The target, a DUF2240 family protein from Methanohalophilus, poses a problem of mixed chemistry. Its largely helical site sets aliphatic side chains and a tyrosine among charged groups of both signs, so a binder has to cover nonpolar surface while accommodating the charges beside it. All structures and binding effects here are computed, not measured.

Target sequence: MDELKCVVAGPFKRNEGGSMLPQDFEFSLSFDLKWMTPEQASKILDIALNSHLLYVEDEQLHPAFDPSTVDIPRGFIPSKDILHQITLVDQILEYIASCSNMDLKQVVSLVNNRHENLSGMVDVEVAALIIGRELGCDLDKFYERVLQNVSSNG

Starting minibinder: SDRYREFMEAYLDFLFALSIGGDEEEIEELMERVREFADEDPRFRYLYEEFERLRDEYYRRRRR

Backbone model:
């Protein structure tokens, strides 16, 4: 949470906390700050909106917190772990852990085992849906997003 | 929509069968269920072709 907040705050601290277009936010993370790829920046934007760290008003992104209160260490670079954890699959995994009242590590282990049993023929987020359904979770809210990813990868 | 839910459930049933080593009869029956969606709606036709790829890869890996 605190690292994600630092990542989200970065573009806004450079812009004195003003609003910005989504593409400007992604550009700032990838080309200005050089913290990540454009694809990763797009994922961070999605996560930030879903986590309510950002909101859209009049087609502009606004921080839901005061970026000036966030202390970004000198030389800060987002960890690979935070960028990996901020994906659609991570949202599904956390939801399954909450729904099933299981430790997140247990859920990750089940999903990884299922993904390996399918020899990687499907994306990990699909394997997560399989496990979540087996555990009795209502995953309907993720179905459309996962299905869109499957169709676009063809 | 209810149609996306029904499709996803059929898709997950198919993938579950693959993950536990379902036999050819089980796999082909589940393929037929998924084909019904592809026949009804062009949005699912593309995904059915991916299922055919997955089935072929599954049979190749289980070679007997």
């Amino acid at each position: 949470m605190d690292e994600l907040k630092c990542v989200v705050a970065g573009p806004f601290k450079r812009n004195e906390g003003g609003s910005m277009l989504p593409q400007d936010f992604e550009f700032s993370l990838s080309f200005d700050l050089k913290w990540m790829t454009p694809e990763q920046a797009s994922k961070i934007l999605d996560i930030a909106l879903n986590s309510h760290l950002l909101y859209v008003e009049d087609e502009q992104l606004h921080p839901a917190f005061d970026p000036s209160t966030v202390d970004i260490p000198r030389g800060f670079i987002p960890s690979k772990d935070i960028l990996h954890q901020i994906t659609l699959v991570d949202q599904i995994l956390e939801y399954i852990a909450s729904c099933s009242n299981m430790d997140l590590k247990q859920v990750v282990s089940l999903v990884n085992n299922r993904h390996e049993n399918l020899s990687g023929m499907v994306d990990v987020e699909v394997a997560a849906l399989i496990i979540g359904r087996e555990l009795g979770c209502d995953l309907d809210k993720f179905y459309e997003r996962v299905l869109q990813n499957v169709s676009s990868n063809g | 929509s209810d149609r996306y839910r029904e499709f996803m459930e059929a898709y997950l049933d198919f993938l579950f069968a693959l993950s536990i080593g379902g036999d050819e009869e089980e796999i082909e029956e589940l393929m037929e269920r998924v084909r019904e969606f592809a026949d009804e709606d062009p949005r699912f036709r593309y995904l059915y072709e991916e299922f055919e790829r997955l089935r072929d890869e599954y049979y190749r890996r289980r070679r007997r």

The binder meets the site with helices 1 and 3. Each design is built from and compared with the reference, the best sequence so far.

## Design 1: F16T

Taken alone, the F16T variant is predicted to bind more tightly than the starting sequence. On binder helix 1, Phe16 lies against target Glu134, whereas threonine only grazes Glu134 and Ile130. Binder Ser19 gains a backbone hydrogen bond to target Asn117, and binder Arg43 reaches target Ser151, although binder Leu47 leaves target Leu147. A small polar group plausibly suits the acidic neighbour better than a phenyl ring. This design becomes the reference.

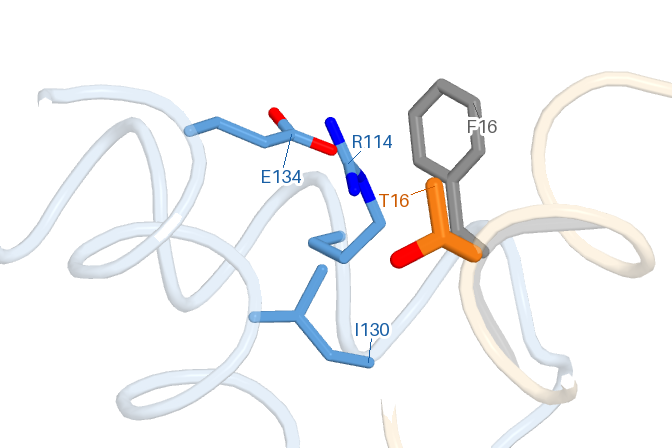
F16T beside target Arg114, Ile130 and Glu134, with the old side chain gray, the new one orange and target residues blue. Here and below, any dashes link polar atoms that lie close in one sampled model; the text goes by what most predictions agree on, which may be fewer bonds.

## Design 2: E9D, L47N

In this model, E9D with L47N appears to leave the binder worse at binding. Glu9, on helix 1, rests against target Tyr143; aspartate hydrogen-bonds to it and adds a salt bridge to target Arg133. On helix 3, Leu47 covers target Val150 and Ser151, which asparagine only brushes. Lost nonpolar contact may outweigh the new polar bonds, but either replacement could be responsible.

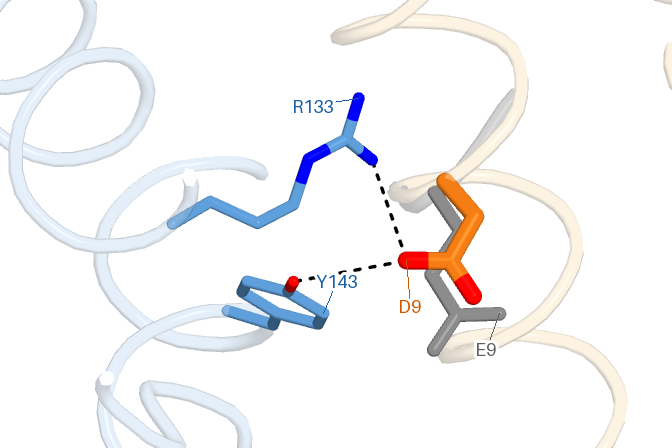
E9D with target Arg133 and Tyr143.

## Design 3: E9D

Per the model, E9D by itself probably impairs recognition of the target. Asp9 again bonds to target Arg133 and Tyr143 through its side chain, but the backbone hydrogen bond to Arg133 goes. Binder Arg5, Ser19 and Arg43 also lose contacts. The shorter acid may reach its partners only by shifting the binder, so a new salt bridge need not be a net gain.

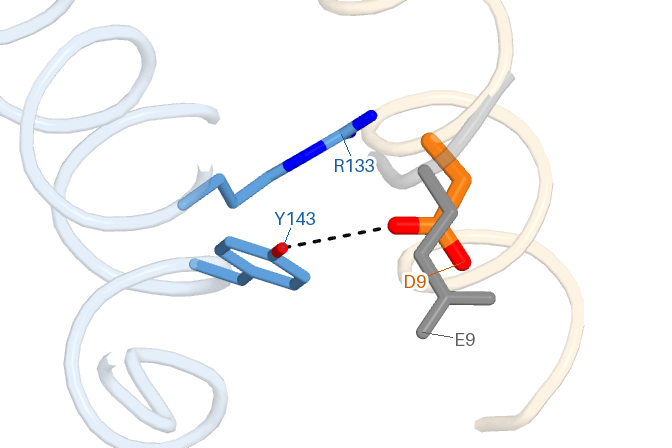
E9D with target Arg133 and Tyr143.

## Design 4: R5E, F7L, Y46M

The predicted effect of R5E, F7L and Y46M on binding is negative. The variant cannot be placed reliably, leaving only the old contacts to interpret. Binder Arg5 pairs with target Asp140, Phe7 touches target Leu147, and Tyr46 lies along target Ser151, Asn153 and Gly154. An acid facing Asp140 could be repelled, but two aromatic rings disappear at the same time.

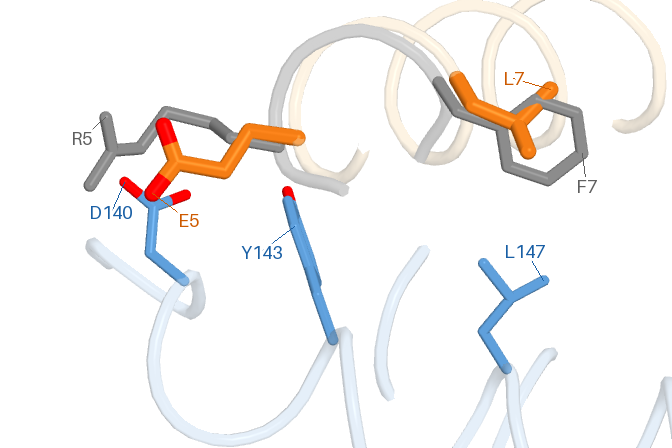
R5E and F7L with target Asp140, Tyr143 and Leu147.

## Design 5: E50N

The E50N variant is expected to bind about as tightly as the reference. Neither side chain at this helix 3 position keeps a lasting contact with the target, which is consistent with the charge mattering little. The reference stays.

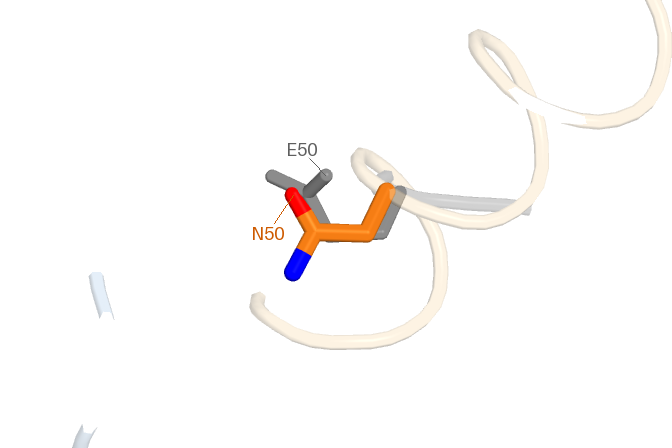
E50N, with no target residue near enough to draw.

## Design 6: R5Y, S19Q, L47V

In this model, R5Y, S19Q and L47V together appear to weaken binding. The pose becomes uncertain. Tyrosine cannot reproduce the salt bridge from binder Arg5 to target Asp140, glutamine adds bulk where Ser19 meets target Asn117 and Leu118, and valine has less reach than Leu47 toward target Val150. Any of these could contribute.

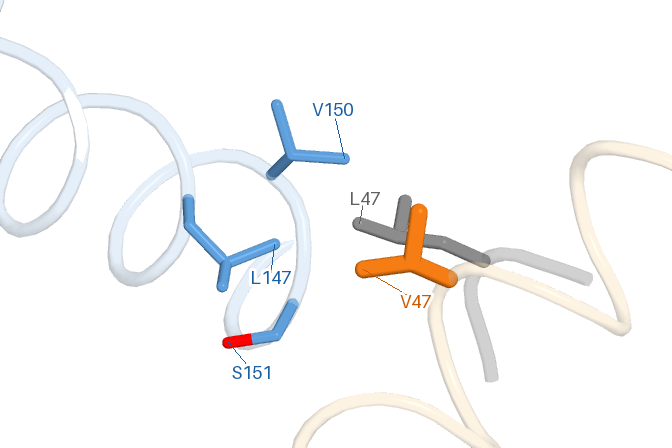
L47V with target Leu147, Val150 and Ser151.

## Design 7: D13Q

Per the model, D13Q probably impairs recognition. Asp13, on binder helix 1, forms a salt bridge with target Arg133, and the glutamine variant has no dependable placement. An amide can hydrogen-bond but cannot balance the arginine's charge. Both the lost charge and the extra length may matter.

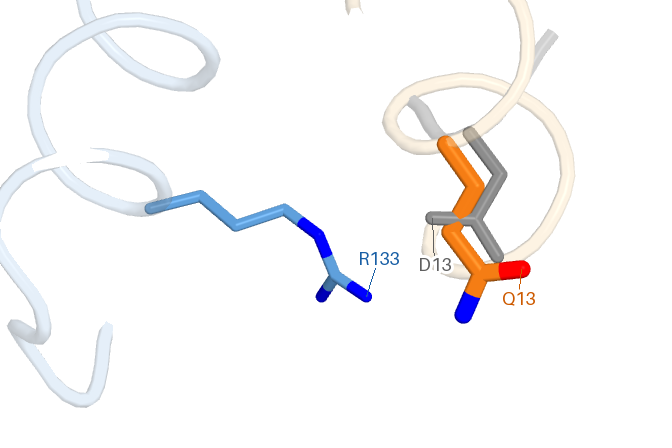
D13Q with target Arg133.

## Design 8: R5Q

The computed effect of R5Q on binding is negative. Like arginine, glutamine lies against target Asp140 and Tyr143, but the salt bridge to Asp140 becomes a hydrogen bond. Binder Ser19 also loses its bond to target Asn117, and binder Arg43 leaves target Ser151. With the local packing retained, the result suggests that positive charge is useful here.

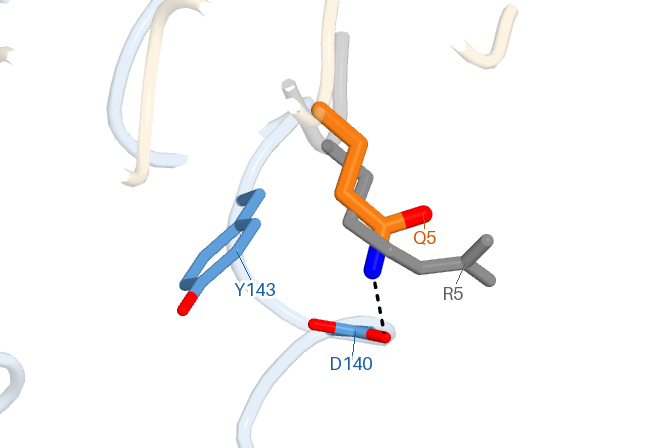
R5Q with target Asp140 and Tyr143.

## Design 9: M8K

Taken alone, the M8K variant is predicted to bind far less tightly than the reference. Met8, on binder helix 1, nestles against target Tyr143 and Leu147. The lysine variant yields no trustworthy pose. Although similarly long and flexible, lysine would bring a charge into a nonpolar contact, probably at a heavy cost in lost hydration.

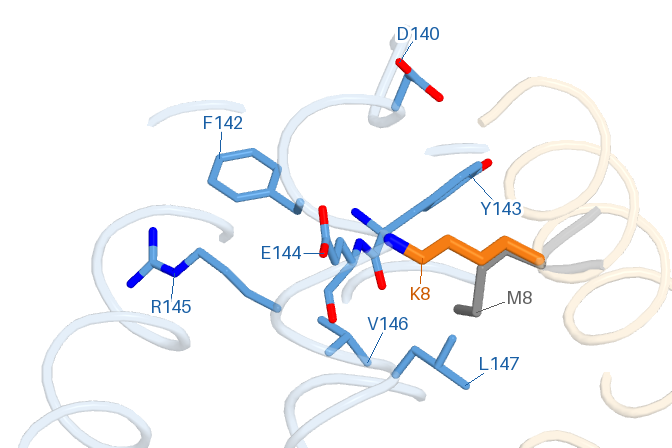
M8K laid onto the earlier design's pose, with target Asp140 and the stretch from Phe142 to Leu147.

## Design 10: D13E, Y46L

In this model, D13E with Y46L appears to leave the binder worse at binding. Its position on the target is unresolved. Glutamate keeps the charge that Asp13 offers target Arg133 but extends it, while leucine removes the ring lying along target Ser151, Asn153 and Gly154. Either salt-bridge geometry or aromatic coverage could explain the loss.

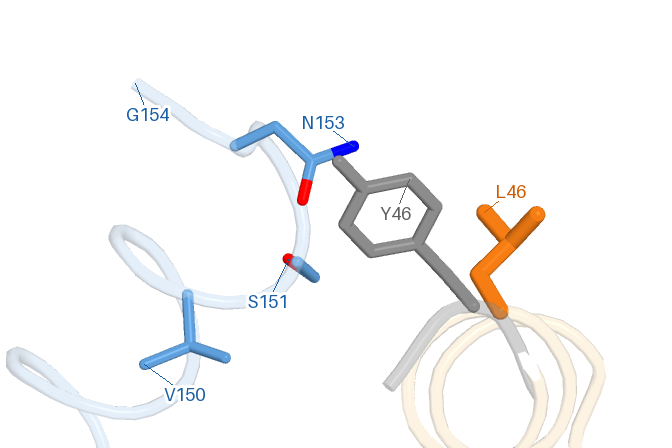
Y46L with target Val150, Ser151, Asn153 and Gly154.

## Design 11: Y4S, R5K, E50N

Per the model, Y4S, R5K and E50N together probably enhance recognition greatly. On helix 1, Tyr4 leans on target Glu144 and Leu147, whereas serine hydrogen-bonds to Glu144. Lys5 stays against target Asp140 and Tyr143, though without the salt bridge, and Asn50 remains out of contact. Binder Arg43 now pairs with target Glu144 and binder Met8 reaches target Val146, while binder Glu9 comes close to the like-charged Asp140.

Removing the ring may open Glu144 to polar partners. E50N was neutral in Design 5, which points toward positions 4 and 5 without separating them. All three replacements enter the reference.

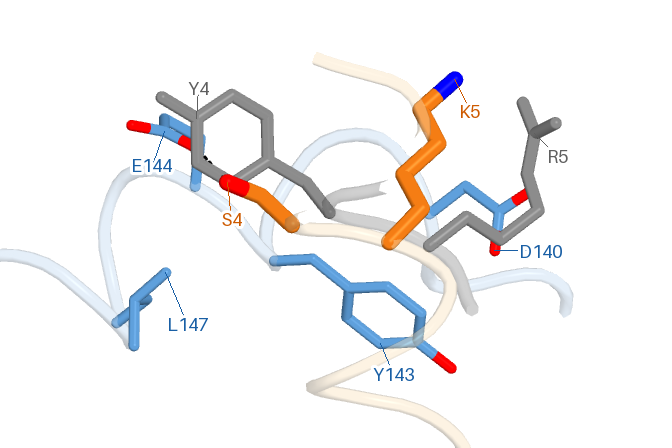
R5K and Y4S with target Asp140, Tyr143, Glu144 and Leu147.

## Design 12: E9D, L47N, L54V

The predicted effect of E9D, L47N and L54V on binding is strongly negative. Asp9 bonds to target Arg133 and Tyr143, Asn47 only skims target Val150 and Ser151, and Val54 keeps leucine's contact with target Met121. Binder Met8 loses target Val146, and binder Arg43 loses target Leu147 and Ser151. As in Design 2, added polar bonds seem unable to offset thinner packing.

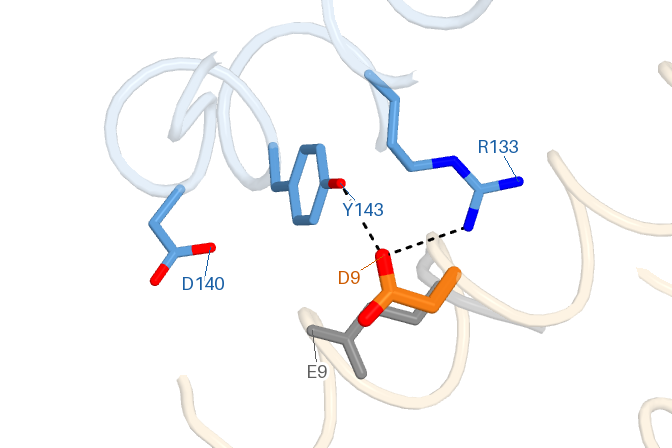
E9D with target Arg133, Asp140 and Tyr143.

## Design 13: I20M, L47F

The variant with I20M and L47F is predicted to bind less tightly than the reference. Methionine, like Ile20, hardly reaches target Glu134. Phe47 keeps target Val150 but trades Ser151 for Leu147, and binder Met8 and Arg43 lose the same contacts as in Design 12. The ring may crowd its neighbours, although L47F is not tested alone.

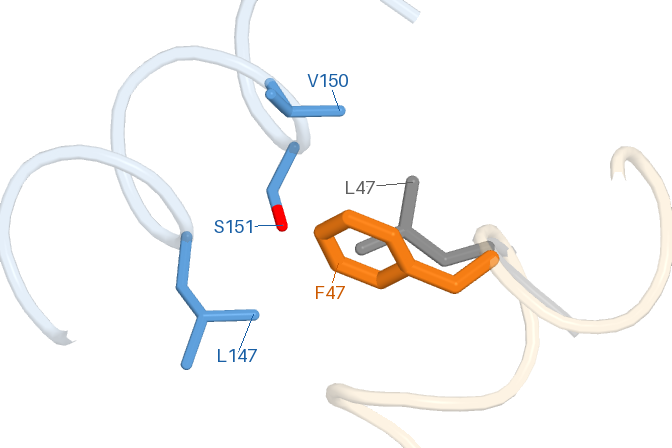
L47F with target Leu147, Val150 and Ser151.

## Design 14: E32D, L47N

In this model, E32D with L47N appears to weaken binding. Position 32, on helix 2, stays clear of the target. Asn47 retains target Val150 but loses Ser151. Binder Tyr11 gains Val150, but binder Arg43 gives up target Glu144, Leu147 and Ser151. Location makes L47N the likelier cause, though an indirect effect of E32D remains possible.

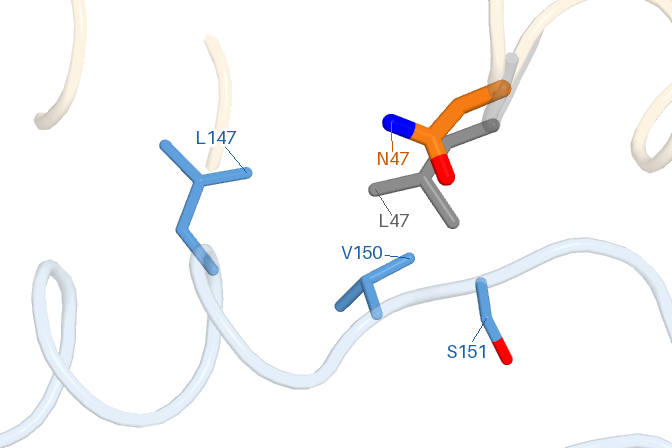
L47N with target Leu147, Val150 and Ser151.

## Design 15: F14L, E57L

Per the model, F14L with E57L probably enhances recognition. Position 14, on helix 1, has no persistent target contact before or after. On helix 3, Glu57 touches target Met121 but leucine does not, and binder Phe51 now meets Met121. Binder Met8 loses target Val146, and binder Arg61 loses a hydrogen bond to the backbone of target Asn117. These contacts do not clearly explain the gain. Both replacements enter the reference.

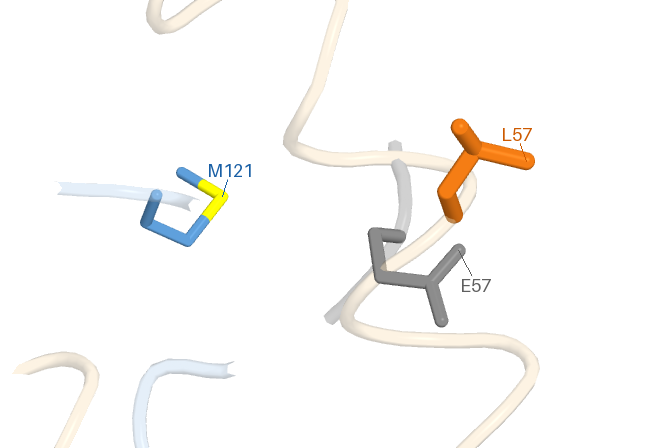
E57L with target Met121.

## Design 16: E9D, L47N, R64Q

The computed effect of E9D, L47N and R64Q on binding is strongly negative. Asp9 hydrogen-bonds to target Tyr143 but remains near the like-charged Asp140, and Asn47 keeps only target Val150. Position 64, at the binder's tail, stays unengaged. Binder Arg61 regains target Asn117, but binder Ser19 loses it, and binder Arg43 leaves target Leu147 and Ser151. Looser contact along both helices may account for the decline.

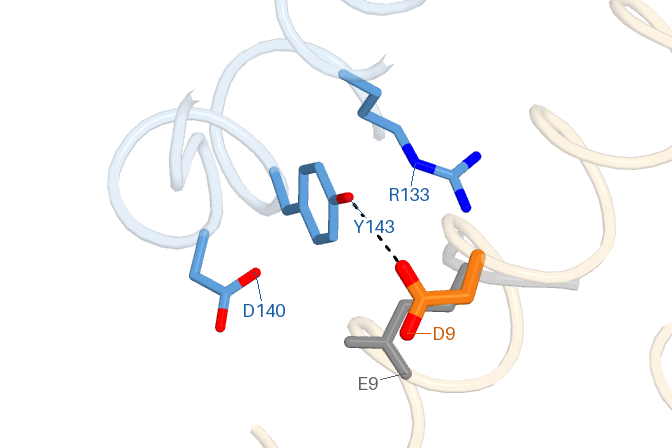
E9D with target Arg133, Asp140 and Tyr143.

## What the target asks of a binder

Design 15 is the best overall, carrying Y4S, R5K, F14L, F16T, E50N and E57L. It has a confidently modelled interface and is predicted to bind far better than the start.

Final sequence: SDRSKEFMEAYLDLLTALSIGGDEEEIEELMERVREFADEDPRFRYLYENFERLRDLYYRRRRR

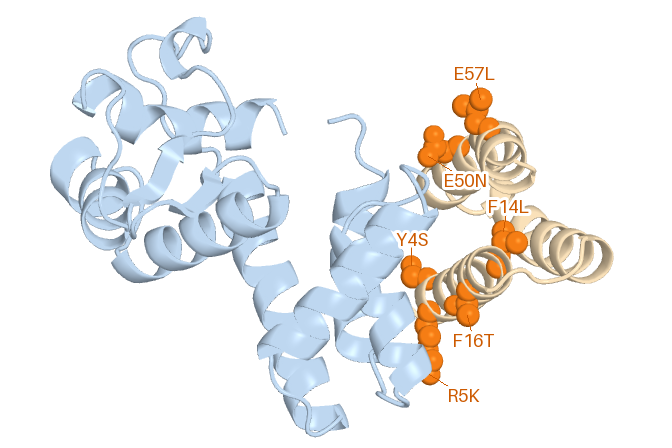
The final complex, with the target pale blue, the binder pale orange and side chains that differ from the start as orange spheres.

The predictions favor a nonpolar centre. Binder Met8 covers target Tyr143 and Leu147, and binder Leu47 covers target Val150 and Ser151, though position 47 is only ever changed alongside others. Binder Leu12 and Leu15 extend this surface over target Leu129, Ile130 and Val122, while binder Leu18, Phe51, Leu54 and Tyr58 surround target Met121. Their roles are inferred from contacts.

Around that centre, the predictions favor matched charges: binder Lys5 with target Asp140 (a salt bridge in the final model), binder Asp13 with target Arg133, and binder Arg43 with target Glu144. Small hydroxyl side chains appear to suit binder positions 4 and 16, beside target Glu144 and Glu134, and position 19, beside target Asn117.

They disfavor lysine at binder position 8, glutamine at 5 or 13, and aspartate at 9. With less certainty, they also argue against replacing binder Tyr46 or Leu47, and against accepting a new polar bond at the expense of the surrounding packing.